A binder for this site on the Bacillales addiction module toxin RelE had a mixed surface to contend with: exposed aromatic rings, which shed water readily, lay among acidic side chains, which are costly to bury without a partner. All structures and binding effects here were predicted from modelled interfaces, not measured.

Target sequence: MSKQKYESEFHPKFFDTLDDATDHMTEEEFSMFYELFEHERKILEKNPYNNSRECKYGILREKGFRTMTFHSKLPKNGTGDMRIIFEVNEETKIVFYFAVGKRINERPRPADDIYSKAENMLKESQWNNN

Starting minibinder: NDDDDEDEELVRFYARELVERADNASEGELSRLAMEALKAIGGSKRFWKRLKKVFDPVMAKVIERQRAQ

A model of the two together, with the target as the first chain:
């Protein structure tokens, strides 16, 4: 049995990634996406590790970020098209949501891929925090 | 649709809250408020887009204020 153990916090640019991921959606598509996203977010608040994985490469891996796959619409077909990129602070029990968006699994990785966007956000934060 | 009128009031409420907190809120506080607003309007895209038009410049001011310190 899981208890809700974690609170949620959001990077200031998280909502920009949300908009980028959903700009093409109709009202009905957005509402469905939001319901699915909120469902996953509540799961993460109960256990941020059970249905997620560590990021495998680059600065996201180095900084200890995690990623969770989910579907933007019903019915669920194939592999989920979306990712939530986040980190967990165990001292404060906070799930920190960094970015959300579509995985574009092409080579070379396009700038619109959610991992590319998250990496850019990290580089900007480090520069600004100089 | 009558539900749209209630969401309209919520959008106005949260837009006012965002503006009123601009001088004193942290980035984190505004982000929490924005998520609270998105939940309150039931994930309505058109109302979220209206809130985001207020959120973006307010967040930009907060970020600039904090980076200037």
């Amino acid at each position: 049995m899981s208890k809700q153990k974690y609170e949620s916090e959001f990077h200031p640019k998280f909502f920009d990634t949300l908009d980028d991921a959903t700009d093409h959606m109709t009202e009905e598509e957005f509402s469905m996406f939001y319901e699915l996203f909120e469902h996953e977010r509540k799961i993460l608040e109960k256990n941020p590790y059970n249905n997620s994985r560590e990021c495998k490469y680059g600065i996201l891996r180095e900084k200890g970020f995690r990623t969770m796959t989910f579907h933007s619409k019903l019915p669920k077909n194939g592999t989920g098209d979306m990712r939530i990129i986040f980190e967990v602070n165990e001292e404060t029990k906070i799930v920190f949501y960094f970015a959300v968006g579509k995985r574009i699994n092409e080579r070379p990785r396009p700038a619109d891929d959610i991992y590319s966007k998250a990496e850019n956000m990290l580089k900007e934060s480090q520069w600004n925090n100089n | 649709n009558d539900d749209d009128d209630e969401d309209e009031e919520l959008v106005r409420f949260y837009a006012r809250e965002l503006v009123e907190r601009a001088d004193n809120a942290s980035e984190g506080e505004l982000s929490r408020l924005a998520m609270e607003a998105l939940k309150a309007i039931g994930g309505s895209k058109r109302f979220w887009k209206r809130l985001k038009k207020v959120f973006d410049p307010v967040m930009a001011k907060v970020i600039e204020r904090q980076r200037a310190q």

The binder met the target mainly through its second and third helices. Every swap was made in the binder, and each mutant was compared with the baseline, the best design up to that point.

## Position 38

The first swap was leucine 38 to threonine, where the leucine lay against target Tyr34. This mutant was predicted to underperform the baseline. Its placement became uncertain; threonine, shorter and more polar, probably covered the ring poorly.

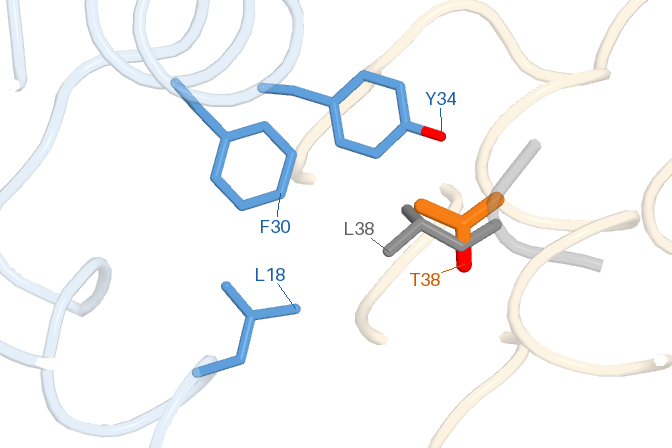
Leucine 38 to threonine near target Leu18, Phe30 and Tyr34, with the old side chain gray, the new orange and the target blue. In every panel, a dashed line is a polar contact in that particular model; a bond that most other predictions lack is treated as absent in the text.

## Positions 26 and 55

Next came serine 26 to threonine and phenylalanine 55 to leucine. The serine had no stable partner, while the phenylalanine touched target Phe15. Predicted binding went up, and both swaps were kept. Leu55 held the same contact, Thr26 made none, and binder Trp48 gained target Phe30. The core may have settled better, though neither swap was tested alone.

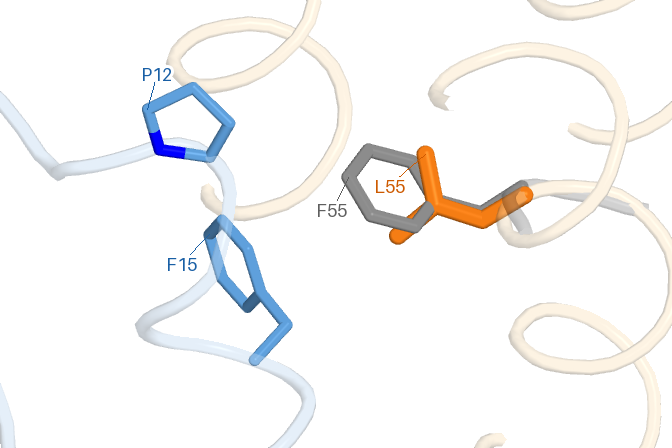
Phenylalanine 55 to leucine beside target Pro12 and Phe15.

## Positions 45 and 55

Lysine 45 to leucine was paired with leucine 55 to tyrosine. The lysine hydrogen-bonded to the target backbone at Thr22, Asp23 and Met25, also engaging Glu27 and Phe30; Leu55 touched target Phe15. The change decreased predicted affinity. Tyr55 added a hydrogen bond to the backbone of target Pro12, but Leu45 lost the lysine's side-chain bonds. That loss was the likelier cause, since an ammonium group suits the exposed carbonyls at a helix's end.

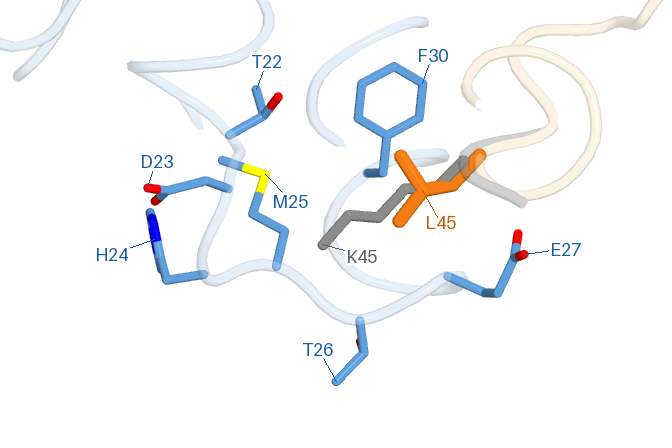
Lysine 45 to leucine beside target residues Thr22 through Glu27 and Phe30.

## Positions 31 and 45

Serine 31 to proline came with lysine 45 to tyrosine. The serine touched target Phe10 and hydrogen-bonded to its backbone; the lysine held the backbone around target Asp23. Affinity was expected to fall. Both new residues kept nonpolar contacts but lost the hydrogen bonds, and proline may also have strained the helix.

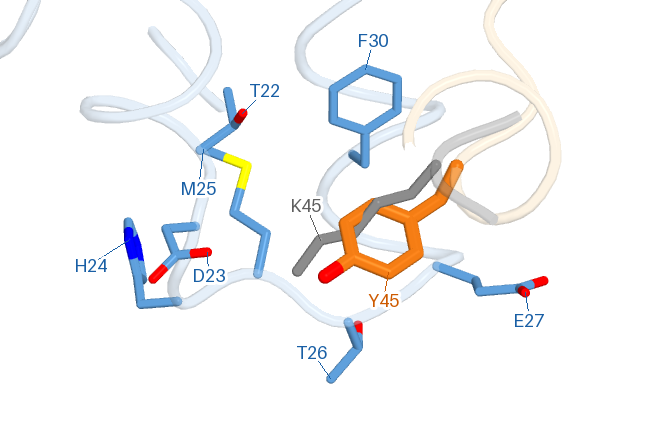
Lysine 45 to tyrosine near target Thr22, Asp23, Met25, Glu27 and Phe30.

## Position 48

Tryptophan 48 to phenylalanine altered a ring that spanned target Phe15, Leu18 and Phe30. Modelled binding was lower. Phe48 touched target Leu18, Asp19 and Phe30 but missed Phe15, suggesting that the smaller ring could not bridge the patch.

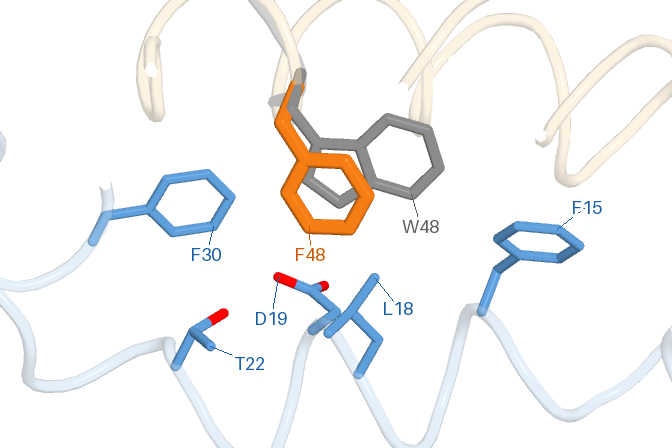
Tryptophan 48 to phenylalanine among target Phe15, Leu18, Asp19 and Phe30.

## Positions 31, 49 and 52

This mutant combined serine 31 to methionine, lysine 49 to leucine and lysine 52 to tyrosine. The serine bonded to target Phe10, and the lysines between them formed salt bridges with target Asp16, Asp19 and Asp23. It was predicted to fall far short of the baseline. No reliable complex emerged; lost charge pairing and crowding at position 31 were both plausible causes.

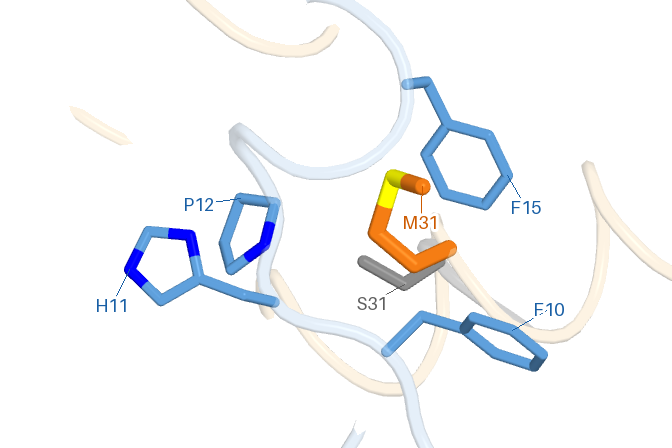
Serine 31 to methionine, overlaid on the earlier design's pose, near target Phe10, Pro12 and Phe15.

## Positions 35 and 52

Methionine 35 to glutamine accompanied lysine 52 to tryptophan. The methionine touched target Phe10, Phe15 and Tyr34; the lysine lay along target Phe15 and Asp19 and paired with Asp16. Predicted binding dropped sharply. The model could not settle the binder, perhaps because an amide now faced aromatic rings and a bulky indole faced acids.

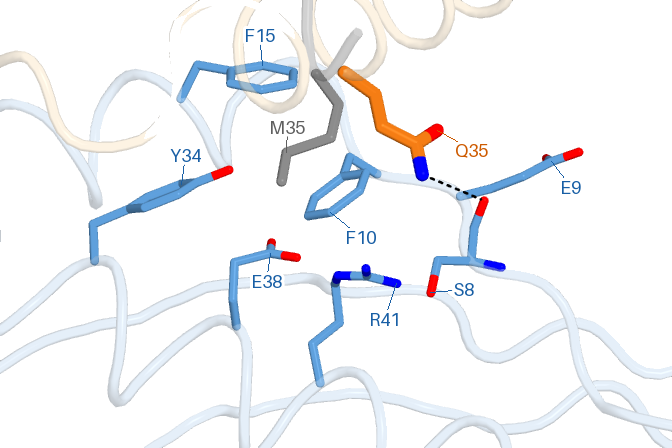
Methionine 35 to glutamine near target Phe10, Phe15, Tyr34 and Arg41.

## Position 34

Alanine 34 to glutamate replaced a methyl group resting on target Phe15. The swap greatly decreased computed affinity. The docking was unreliable, probably because a carboxylate had been forced into a tight, nonpolar spot.

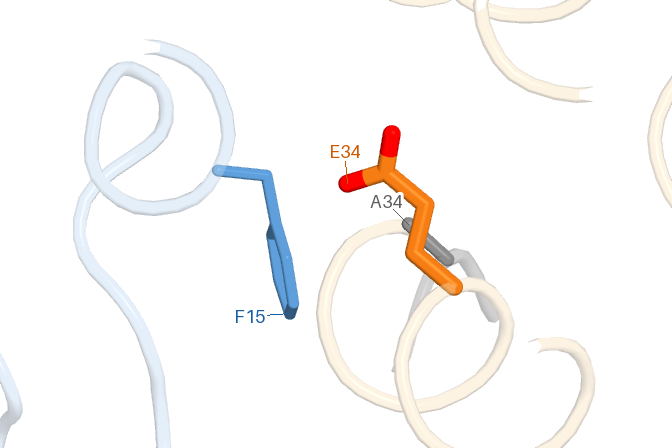
Alanine 34 to glutamate beside target Phe15.

## Positions 27, 43 and 45

Here the swaps were glutamate 27 to serine, glycine 43 to glutamate and lysine 45 to glutamine. The glutamate touched target Pro12, the glycine grazed target Phe30, Ser31 and Tyr34, and the lysine held the backbone around target Asp23. Affinity was expected to fall steeply. With no trustworthy structure, blame could not be assigned, although losing the lysine fitted earlier results.

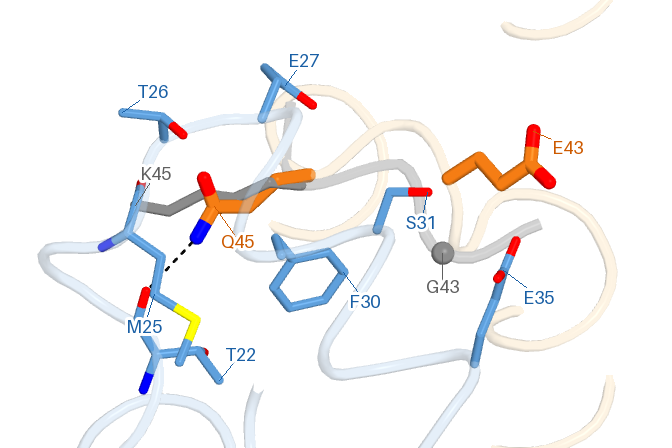
Lysine 45 to glutamine and glycine 43 to glutamate near target Thr22, Glu27, Phe30 and Ser31.

## Positions 7 and 42

Aspartate 7 to arginine was combined with glycine 42 to aspartate. The aspartate had no steady partner, and the glycine only brushed target Tyr34. Modelled binding was higher, making this the baseline. Neither new residue gained a real contact, while binder Arg46 leaned on target Glu27 and binder Trp48 lost target Phe30. These shifts did not explain the gain.

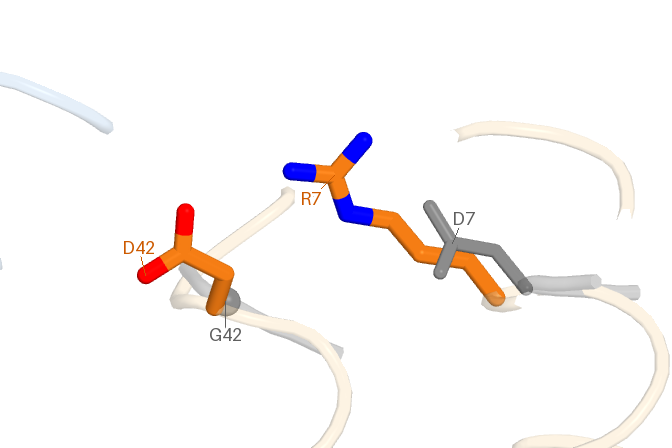
Glycine 42 to aspartate and aspartate 7 to arginine, with no target residue close enough to draw.

## Positions 44 and 52

Serine 44 to phenylalanine joined lysine 52 to tyrosine. The serine skimmed target Glu27 and Phe30; the lysine paired with target Asp16 and Asp19. The mutant was predicted to bind less well than the baseline. Phe44 remained peripheral, and Tyr52 hydrogen-bonded to target Asp16, probably a poor substitute for the salt bridges.

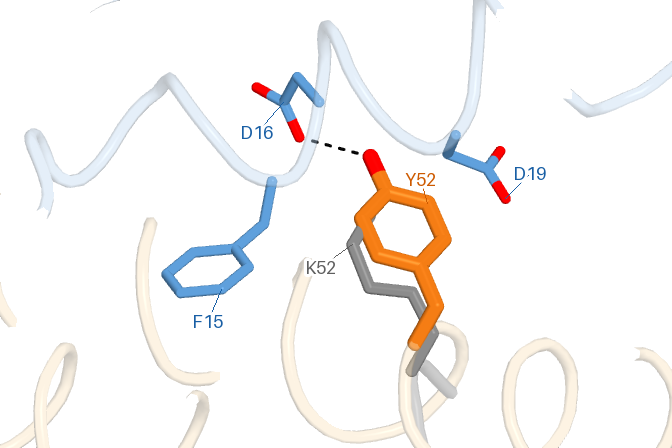
Lysine 52 to tyrosine beside target Phe15, Asp16 and Asp19.

## Position 42

Aspartate 42 to alanine changed a loop residue in glancing contact with target Tyr34. Predicted binding rose, and the alanine was carried forward. It nestled against that ring, and binder Trp48 recovered target Phe30. A methyl probably suited the ring better than an unpaired carboxylate.

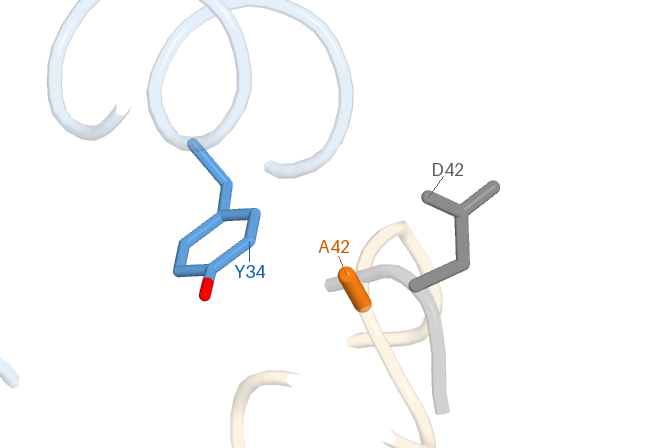
Aspartate 42 to alanine beside target Tyr34.

## Positions 31, 38 and 42

Serine 31 to alanine, leucine 38 to phenylalanine and alanine 42 to aspartate came together. The serine bonded to target Phe10, and the other two touched target Tyr34. The combination increased predicted affinity and became the baseline. Ala31 kept contact without the hydrogen bond, Phe38 reached target Phe15, Leu18, Tyr34 and Phe37, and Asp42 now hydrogen-bonded to target Tyr34. Broader aromatic burial was an attractive explanation, but its share was not isolated.

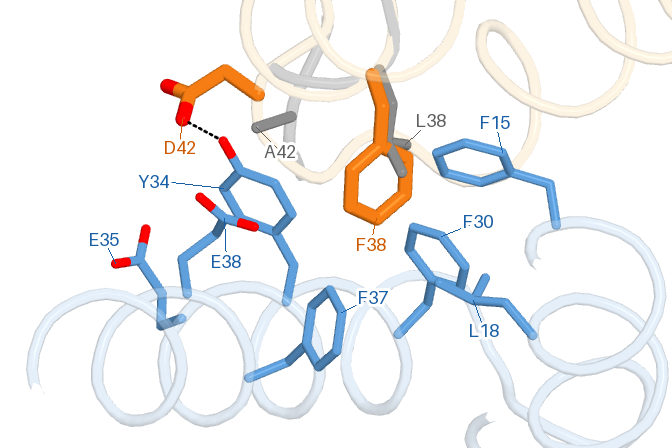
Leucine 38 to phenylalanine and alanine 42 to aspartate near target Phe15, Leu18, Tyr34 and Phe37.

## Positions 34, 45 and 55

This mutant carried alanine 34 to methionine, lysine 45 to leucine and leucine 55 to tyrosine. The alanine touched target Phe15, the lysine held the backbone around target Asp23, and Leu55 by now lacked a steady partner. Affinity was expected to decrease. Met34 and Tyr55 both touched target Phe15, but binder Phe38 lost it. Crowding there, or the missing lysine bonds, may have been responsible.

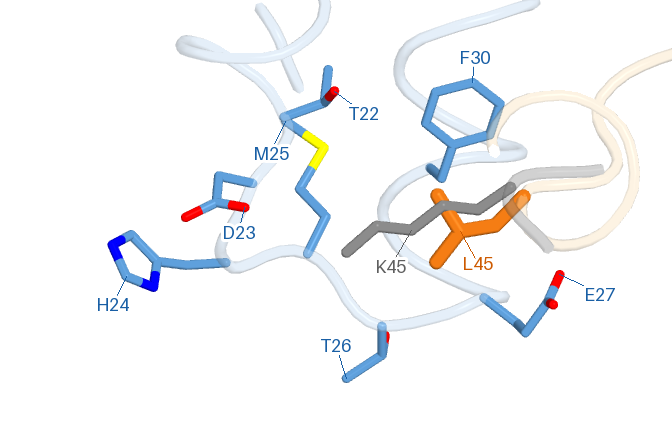
Lysine 45 to leucine near target Thr22, Asp23, Met25, Glu27 and Phe30.

## Positions 39 and 55

Lysine 39 to glutamate was tried with leucine 55 to tyrosine. The lysine touched target Tyr34 and Glu38, near the like-charged Arg41; the leucine was unengaged. Modelled binding held about steady, and the baseline stayed. Glu39 paired with target Arg41 but faced Glu38, apparently trading one repulsion for another. Tyr55 reached target Pro12 and Phe15, while binder Phe38 again lost the latter.

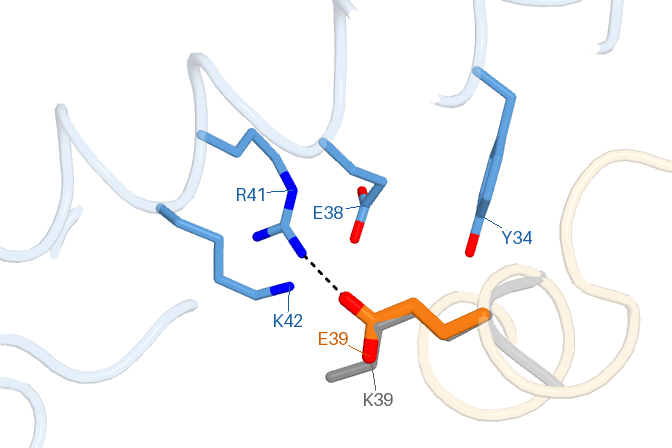
Lysine 39 to glutamate near target Tyr34, Glu38 and Arg41.

## Positions 33, 39 and 48

Leucine 33 to valine came with lysine 39 to glutamate and tryptophan 48 to phenylalanine. Leu33 had no stable target contact, Lys39 bonded through its backbone to target Tyr34, and Trp48 touched target Phe15 and Phe30 and hydrogen-bonded to Asp19. The mutant was predicted to underperform the baseline badly. Phe48 lost target Phe15 and the hydrogen bond, and binder positions 39 and 42 lost their bonds to target Tyr34. Removing the tryptophan probably contributed, given its earlier solo test.

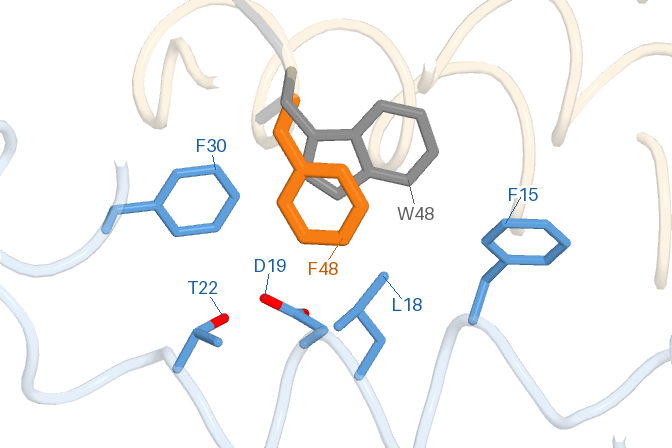
Tryptophan 48 to phenylalanine near target Phe15, Leu18, Asp19 and Phe30.

## Positions 39 and 45

Lysine 39 to arginine was paired with lysine 45 to glutamate. The former sat by target Tyr34, Glu38 and Arg41, and the latter held the backbone around target Asp23. Predicted binding went far down. No dependable pose was found, plausibly because glutamate offered negative charge to carbonyl oxygens in an already acidic region.

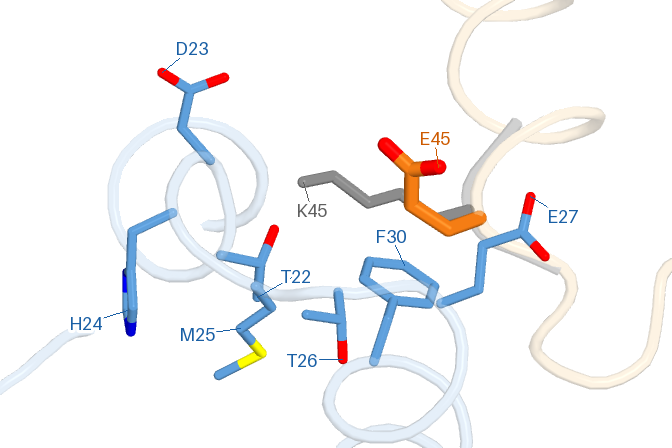
Lysine 45 to glutamate near target Thr22, Asp23, Met25 and Glu27.

## Positions 27 and 38

Glutamate 27 to leucine accompanied phenylalanine 38 to methionine. The glutamate touched target Pro12, and the ring contacted target Phe15, Leu18, Tyr34 and Phe37. The change reduced computed affinity. Leu27 kept its contact, but Met38 reached only target Leu18 and Tyr34, and neighbouring hydrogen bonds to Tyr34 vanished. The slimmer side chain probably underfilled the pocket.

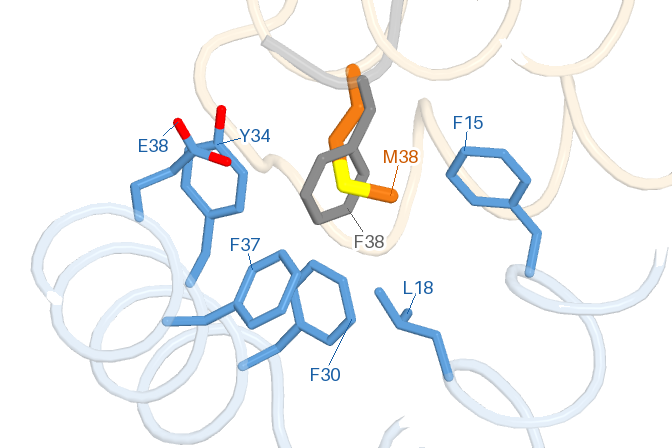
Phenylalanine 38 to methionine among target Phe15, Leu18, Tyr34 and Phe37.

## Positions 28 and 42

Glycine 28 to leucine came with aspartate 42 to serine. The glycine grazed target Glu9, and the aspartate hydrogen-bonded to target Tyr34. Affinity was expected to stay roughly put, so neither swap was kept. Leu28 only skimmed the target, and Ser42 rested on target Tyr34 without the bond, suggesting that it was dispensable.

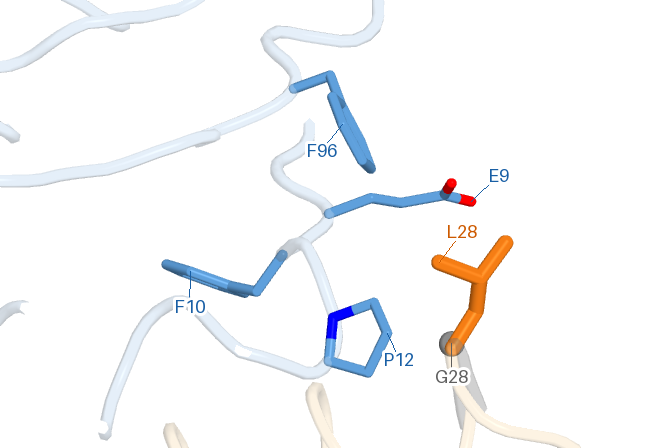
Glycine 28 to leucine near target Glu9, Phe10, Pro12 and Phe96.

## What the target wanted

The best design carried Arg7, Thr26, Ala31, Phe38, Asp42 and Leu55. It had a confidently modelled interface and was predicted to bind far better than the starting minibinder.

Final sequence: NDDDDEREELVRFYARELVERADNATEGELARLAMEAFKAIDGSKRFWKRLKKVLDPVMAKVIERQRAQ

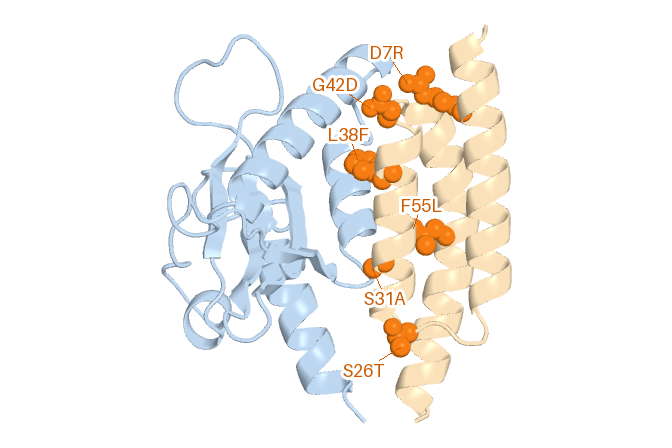
The final complex, with the target pale blue, the binder pale orange and side chains that differ from the start as orange spheres.

The predictions favored a nonpolar core over target Phe10, Phe15, Leu18, Phe30, Tyr34 and Phe37. On the binder, that meant small residues at 31 and 34, methionine at 35, phenylalanine at 38 and tryptophan at 48. Along the acidic rim they favored positive charge: binder Lys45 against the target backbone at Thr22, Asp23 and Met25, and binder Lys49 and Lys52 against the target's aspartates. Binder positions 39, 42 and 55 appeared more forgiving.

The predictions argued against putting charge at binder position 34, shrinking 38 or 48, or replacing the lysines at 45 and 52. Every mutant lacking either lysine fared worse in the models, although each also carried other swaps.